Scientist: The target is 1,4-dihydroxy-2-naphthoyl-CoA hydrolase from Chlamydiota, possibly just one domain.

Target sequence: MVFFIARNKVRMHDTDMAGLLYFARQFRFAHDALEDFVTSEGYNFDQVFHHEKFVFVIVHCEADYYAHLKVGDELKVLLACEHIGETSFTIVYRIYNQDENLVGTVKTVHVTLDTATRKKMTIPDKLRASLNKYREDSSS

The starting design is a 67-residue minibinder: MERLFRIVLRADADGISAEVDSDDPDIIRAVMEAVREVRESGEVNSERADDLGYVLYQMLLYLRFQQ

Folding the sequences together gives this model.
């Protein structure tokens, strides 16, 4: 199995006054990993949302949190694609701290939308190929 | 492995909804109030630039595309 690996760090602005991670930041770490993935596959993230013929958006999101995080913690986010449908795809994120402990997971379902027609559209071939590289259950 | 809390957000034919499994009432309230505000106003407040707001904004965009 091949994972896309993104790295991040808990910074002061990610935490409350007690120095603990604000709970919604786990979504941010997942999004940062997705952005890194898309960029690594040749898309400009700004161009996808402003200049490409399609966008993709979240319609379902799950987040599980297993450990507290604090300023200075270093994160490794493993991204894999759990499911690829006709117009949707599911990403799973496993987030590990510097000690290789799993601190949280995120799962998102995205739908591809045509910006001109505003309807669901088939996942573009380039994006589908990129997603297939990181299928959680790769058999190709 | 012992989970601290879980958040589920979804957009479907009934709109945006959330499920929160947490012993912390502040987390439950923060999530449910954010969802309620979006459902009632049809918008995400721009000052809600946190990651919860970002997720909800994408869900709103999806629902608007579904007409």
């Amino acid at each position: 199995m091949v994972f896309f690996i993104a790295r991040n760090k808990v910074r002061m602005h990610d935490t409350d006054m007690a120095g603990l991670l604000y709970f919604a930041r786990q979504f941010r770490f997942a999004h940062d990993a997705l952005e890194d993935f898309v960029t690594s596959e040749g898309y400009n993230f700004d161009q996808v949302f402003h200049h490409e013929k399609f966008v993709f958006v979240i319609v379902h999101c799950e987040a599980d949190y297993y450990a507290h995080l604090k300023v200075g913690d270093e994160l490794k986010v493993l991204l894999a694609c759990e499911h690829i449908g006709e117009t949707s795809f599911t990403i799973v994120y496993r987030i590990y701290n510097q000690d290789e402990n799993l601190v949280g997971t995120v799962k998102t379902v995205h739908v591809t939308l045509d910006t001109a027609t505003r309807k669901k559209m088939t996942i573009p071939d380039k994006l589908r190929a990129s997603l297939n590289k990181y299928r959680e259950d790769s058999s190709s | 492995m012992e989970r601290l809390f879980r958040i589920v957000l979804r957009a479907d034919a009934d709109g945006i909804s959330a499920e929160v499994d947490s012993d912390d009432p502040d987390i439950i309230r923060a999530v449910m109030e954010a969802v309620r505000e979006v459902r009632e106003s049809g918008e995400v407040n721009s000052e809600r630039a946190d990651d919860l707001g970002y997720v909800l904004y994408q869900m709103l965009l999806y629902l608007r595309f579904q007409q």

Where does it sit?

Colleague: Its first strand pairs with the target's strand running from Val59 to Tyr65. Its helices cover hydrophobic target residues, including Phe23, Phe27, Val57 and Ile58. All structures and binding outcomes here are computed from models, not measured.

Scientist: Each step mutates the baseline, the best binder design so far. What about methionine 1 to phenylalanine, isoleucine 7 to valine, glutamine 58 to asparagine and phenylalanine 65 to aspartate?

Colleague: Computed binding goes down. The shorter Val7 loses the target's Phe23, while Asp65 forms a salt bridge with its Arg118 but leaves Leu113. Reduced hydrophobic contact may outweigh the new charge pairing.

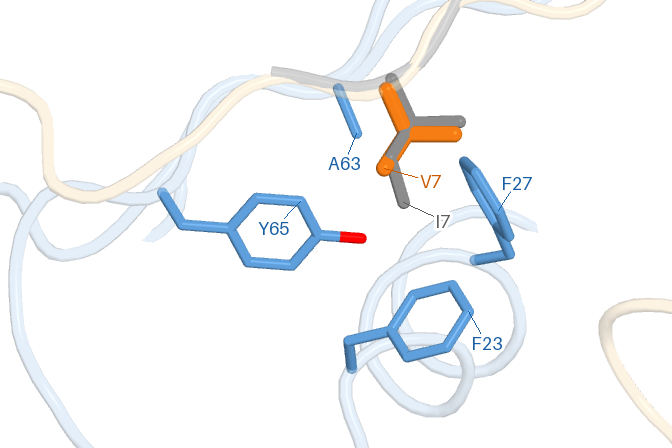
Isoleucine 7 to valine near target Phe23 and Ala63, with the old side chain gray, the new one orange and target residues blue. Each close-up shows one of several predicted models, with close polar atoms joined by dashes; only those that persist from model to model count as bonds in the text.

Scientist: Leucine 61 to methionine and phenylalanine 65 to arginine?

Colleague: Predicted binding is unchanged. Met61 still meets the target's Val57. Arg65 gives up target Leu113 and Arg118, so the ring in this second-helix position seems dispensable.

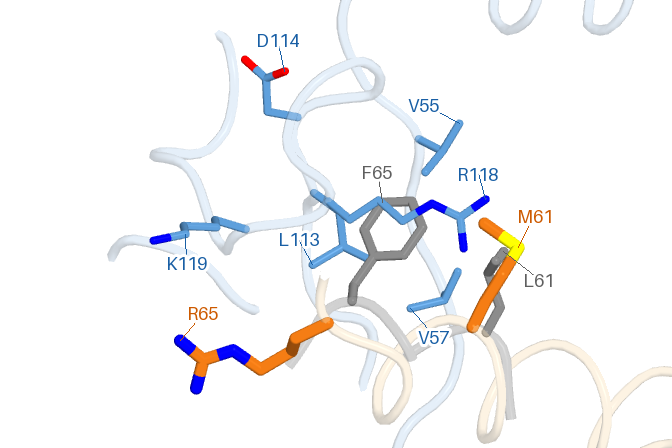
Phenylalanine 65 to arginine and leucine 61 to methionine, with target Val57, Leu113 and Arg118.

Scientist: Glutamate 2 to glutamine, arginine 3 to lysine, alanine 30 to tyrosine and tyrosine 54 to arginine?

Colleague: Computed binding holds roughly level. Lys3 preserves the positive charge and the salt bridge to target Asp64, and Tyr30 still touches target Phe23. Arg54 loses the target's His31 without evident cost.

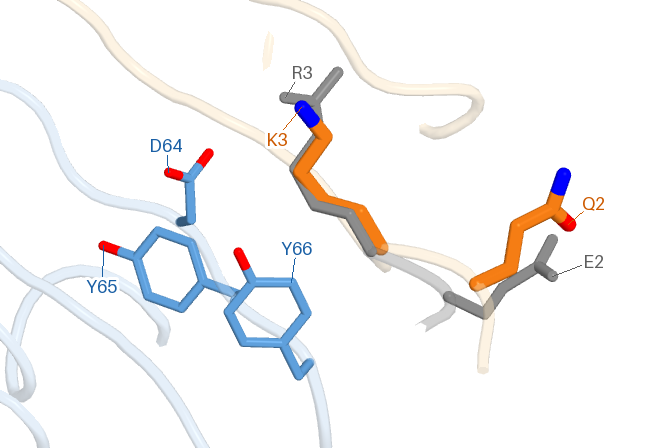
Arginine 3 to lysine and glutamate 2 to glutamine, beside target Asp64 and Tyr66.

Scientist: Arginine 3 to proline, leucine 4 to tryptophan, leucine 9 to phenylalanine and glutamine 58 to leucine?

Colleague: This is expected to be a weaker binder. Pro3 cannot form the salt bridge to target Asp64, and Leu58 drops the hydrogen bond to the target's Ile58 backbone. Trp4 also covers less of the target. Phe9's new contact with target Phe27 apparently cannot compensate.

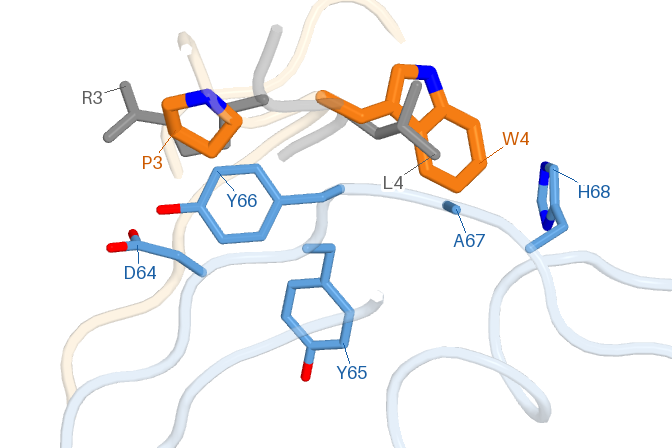
Leucine 4 to tryptophan and arginine 3 to proline, along target Asp64 through His68.

Scientist: Isoleucine 7 to lysine, alanine 11 to isoleucine, aspartate 50 to phenylalanine and phenylalanine 65 to tyrosine?

Colleague: Predicted binding is sharply reduced. No reliable bound arrangement emerges, so contacts cannot explain it. One suspect is lysine's charge, placed where isoleucine meets the target's Phe23.

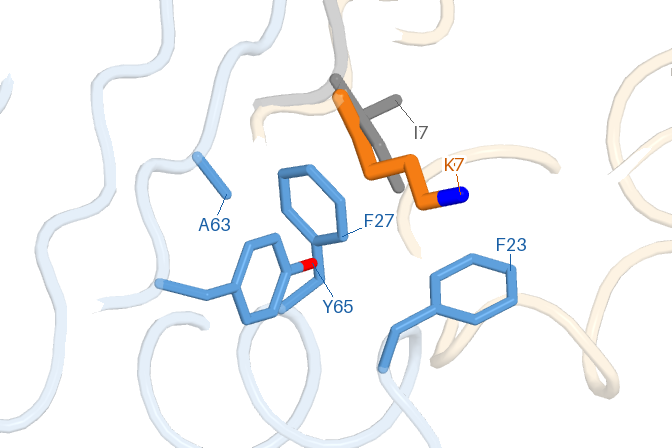
Isoleucine 7 to lysine, with target Phe23, Phe27 and Tyr65.

Scientist: Leucine 4 to tryptophan, phenylalanine 5 to glutamate, isoleucine 7 to phenylalanine and phenylalanine 65 to isoleucine?

Colleague: Computed binding goes down steeply. The strand pairing survives, but Glu5 loses target Phe23 and brings charge into aromatic surroundings, plausibly a poor fit. The binder's Leu61 and Tyr62 also slip off target Val57.

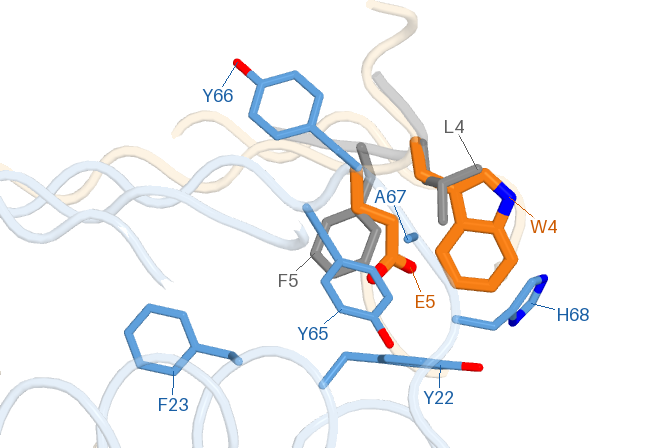
Leucine 4 to tryptophan and phenylalanine 5 to glutamate, near target Phe23, Tyr65 and His68.

Scientist: Leucine 4 to tryptophan with arginine 10 to serine?

Colleague: Predicted binding stays about the same. Trp4 keeps the backbone hydrogen bond to target Tyr65, and Ser10 adds a hydrogen bond to target His60. Tryptophan alone therefore probably doesn't explain the earlier declines.

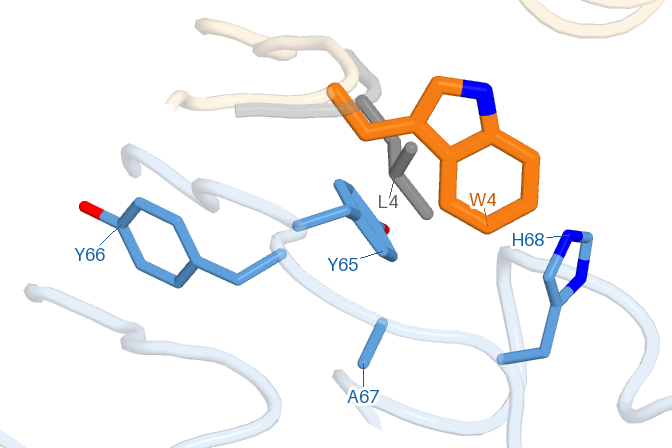
Leucine 4 to tryptophan, beside target Tyr65 through His68.

Scientist: Aspartate 50 to asparagine, valine 55 to aspartate, tyrosine 62 to methionine and phenylalanine 65 to methionine?

Colleague: The models expect a weaker binder. Asp55 hydrogen-bonds to target His31, but puts a charge beside the target's hydrophobic Phe27. Met62 loses target Val111 and Lys120, which the broader tyrosine reaches. Either could contribute.

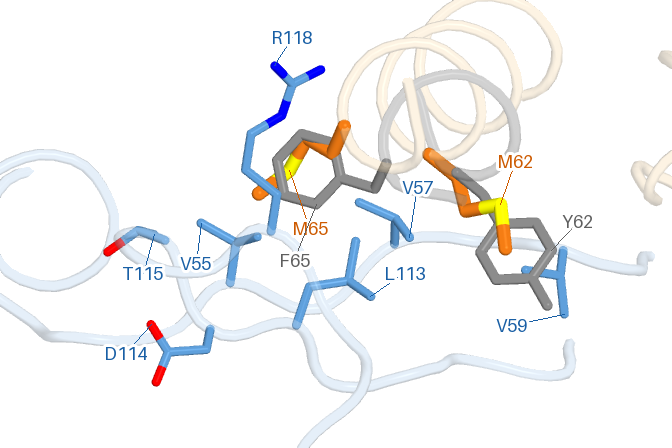
Tyrosine 62 and phenylalanine 65 each to methionine, with target Val57, Val59, Leu113 and Arg118.

Scientist: Phenylalanine 5 to histidine and leucine 52 to methionine?

Colleague: Computed binding goes up, and this becomes the baseline. His5 keeps target Tyr65 but releases Phe23. Where leucine only grazes target Ala24, Met52 reaches the target's Phe23 and Phe27. Its flexible, nonpolar chain may suit those rings, though neither mutation is tested alone.

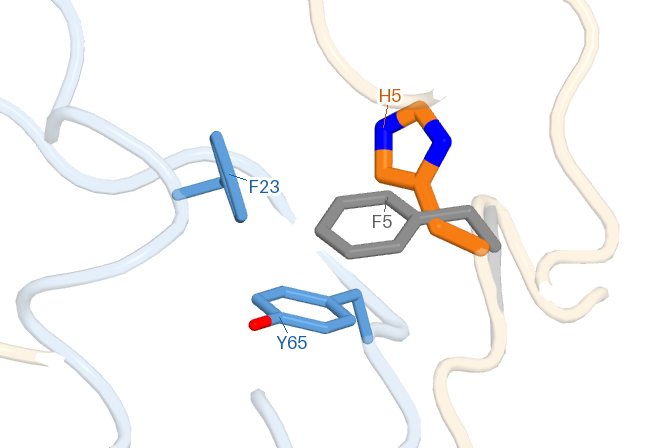
Phenylalanine 5 to histidine, with target Phe23 and Tyr65.

Scientist: Alanine 11 to arginine, isoleucine 27 to glutamate, tyrosine 62 to arginine and arginine 64 to aspartate?

Colleague: Predicted binding is greatly reduced. Arg62 abandons the target's Val57, Val59 and Leu113, Glu27 sets a charge against its Phe23, and Asp64 loses a backbone hydrogen bond with its Arg118. Charge probably suits the hydrophobic patches poorly.

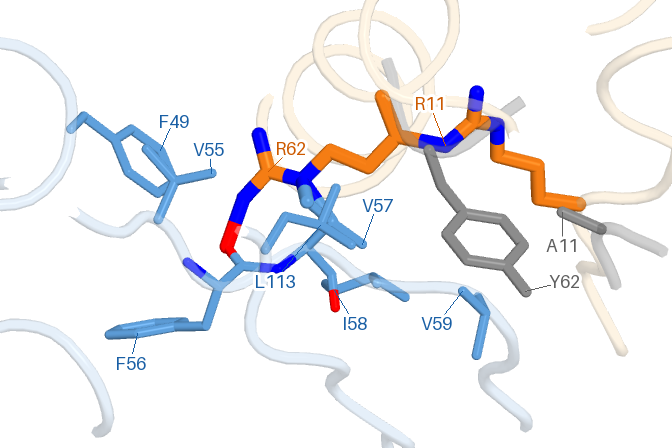
Tyrosine 62 and alanine 11 each to arginine, near target Val57, Val59 and Leu113.

Scientist: Isoleucine 7 to valine and alanine 11 to leucine?

Colleague: There is no clear change in computed binding. Val7 loses target Tyr65 but this time holds Phe23 and Phe27. Leu11 adds side-chain contact with target Val59, perhaps offsetting the loss.

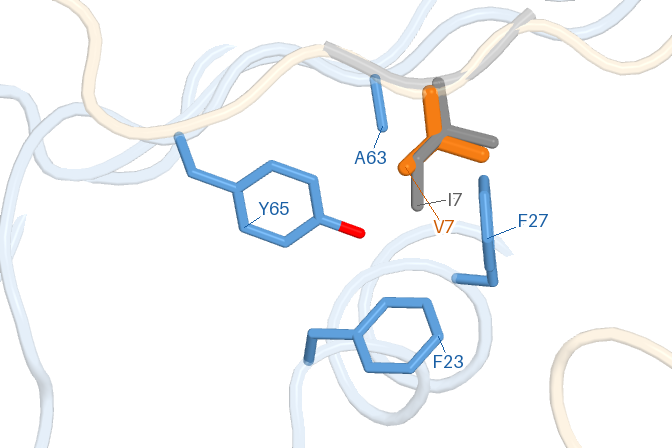
Isoleucine 7 to valine, among target Phe23, Phe27 and Tyr65.

Scientist: Isoleucine 16 to leucine, alanine 30 to phenylalanine, aspartate 51 to glycine and leucine 61 to isoleucine?

Colleague: Predicted binding is improved, so this set joins His5 and Met52 in the baseline. Gly51 surrenders salt bridges to target Arg25 and Arg28, but the binder's Asp50 now pairs with Arg25, and its Leu9 reaches target Phe27. Phe30 offers target Phe23 a larger surface, Ile61 stays on target Val57, and Leu16 makes no lasting contact. Closer hydrophobic packing may help, but the credit cannot be divided.

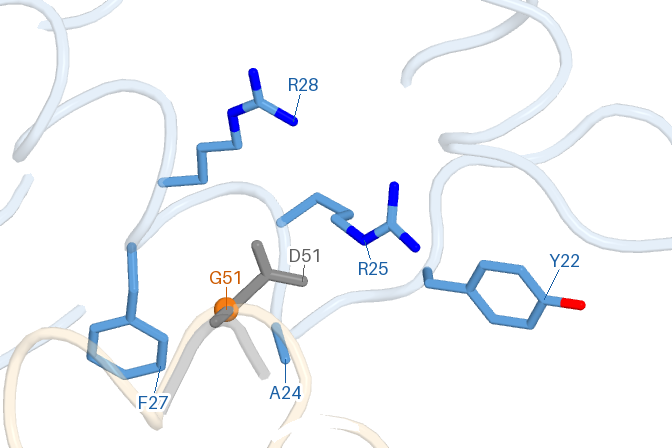
Aspartate 51 to glycine, facing target Ala24, Arg25 and Arg28.

Scientist: Histidine 5 to phenylalanine, phenylalanine 30 to serine, arginine 36 to glutamate and glycine 51 to aspartate?

Colleague: Computed binding goes down. Phe5 regains target Phe23, and Asp51 recovers its salt bridges as the binder's Asp50 loses its own. Small, polar Ser30 may cover target Phe23 less well. Restoring the original contacts evidently isn't enough.

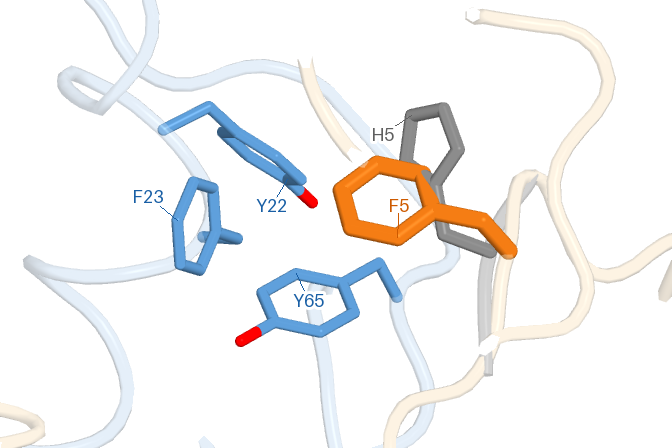
Histidine 5 to phenylalanine, near target Tyr22, Phe23 and Tyr65.

Scientist: Glutamate 2, arginine 3 and valine 44 each to proline, plus tyrosine 62 to phenylalanine?

Colleague: Predicted binding is reduced. Phe62 retains tyrosine's contacts, which points suspicion toward the prolines. Pro3 again forfeits the salt bridge to target Asp64, and the adjoining binder strand loses some contact with target His68 and Glu62.

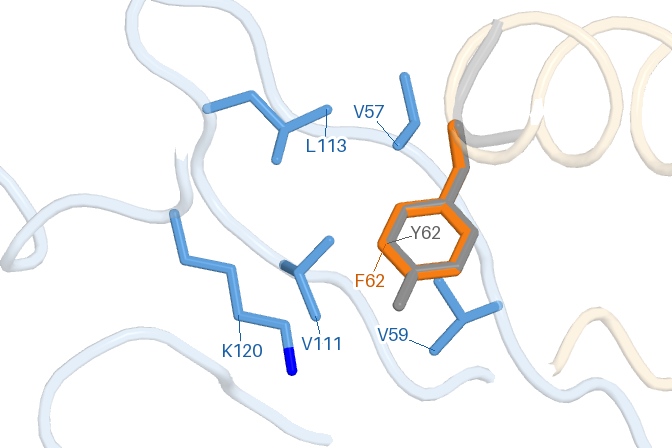
Tyrosine 62 to phenylalanine, among target Val57, Val59, Val111, Leu113 and Lys120.

Scientist: Glutamate 2 to isoleucine, phenylalanine 30 to isoleucine, aspartate 50 to tryptophan and methionine 59 to threonine?

Colleague: This is expected to be a much weaker binder. Trp50 removes the salt bridge to target Arg25. Thr59 keeps target Ile58 but loses Val59 and His60, probably because it lacks methionine's reach.

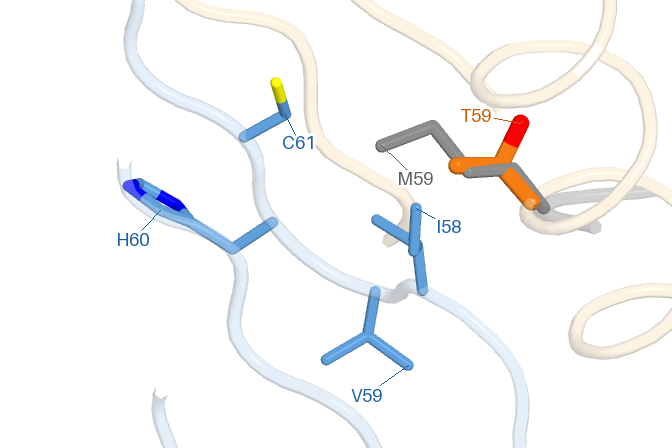
Methionine 59 to threonine, beside target Ile58, Val59 and His60.

Scientist: Leucine 4 to valine, arginine 10 to glutamine, methionine 52 to valine and methionine 59 to asparagine?

Colleague: Computed binding falls a long way. Val4 loses target Ala67 and His68, while Val52 still meets target Phe27. Asn59 trades methionine's nonpolar contacts for a hydrogen bond to the target's Ile58 backbone. Both large drops involving position 59 suggest that length matters there, although other mutations accompany each.

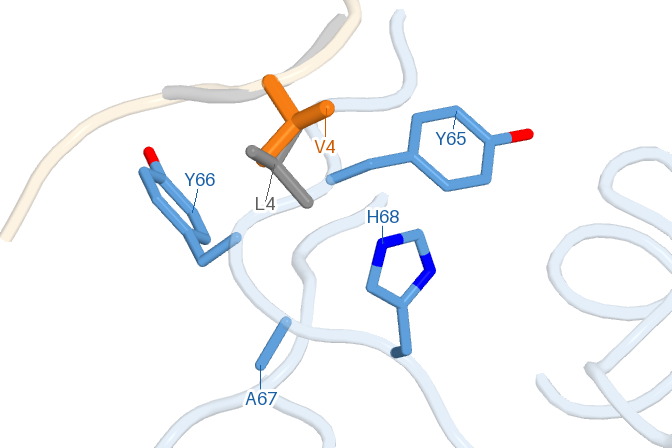
Leucine 4 to valine, along target Tyr65 through His68.

Scientist: Which design is best overall?

Colleague: The one carrying His5, Leu16, Phe30, Gly51, Met52 and Ile61. It is expected to be a far stronger binder than the start, with a confidently modelled interface.

Final sequence: MERLHRIVLRADADGLSAEVDSDDPDIIRFVMEAVREVRESGEVNSERADGMGYVLYQMLIYLRFQQ

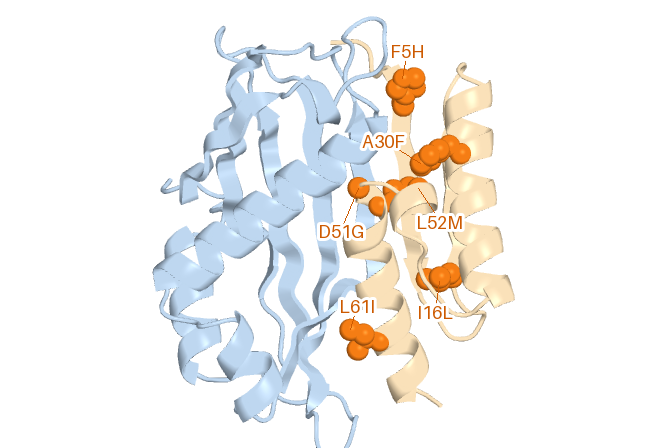
The final complex, with the target pale blue, the binder pale orange and side chains that differ from the start as orange spheres.

Scientist: What does this target want from a binder?

Colleague: The predictions favor a strand, binder positions 4 to 11, paired with the target's backbone from Val59 to Tyr65. Around target Phe23 and Phe27 they favor hydrophobic side chains at binder positions 7, 9, 27, 30 and 52, with histidine accepted at 5. The second helix appears to need a long nonpolar residue at 59 and an aromatic at 62, with Gln58 bonding to the target's backbone. Charge fits at the rim: a positive residue at 3 for target Asp64 and an aspartate near target Arg25.

Binder positions 54, 61 and 65 look more tolerant. The predictions disfavor charge at 5, 7, 27, 55 or 62, proline at 3 and short polar residues at 59, though each warning comes from mutations made in combination.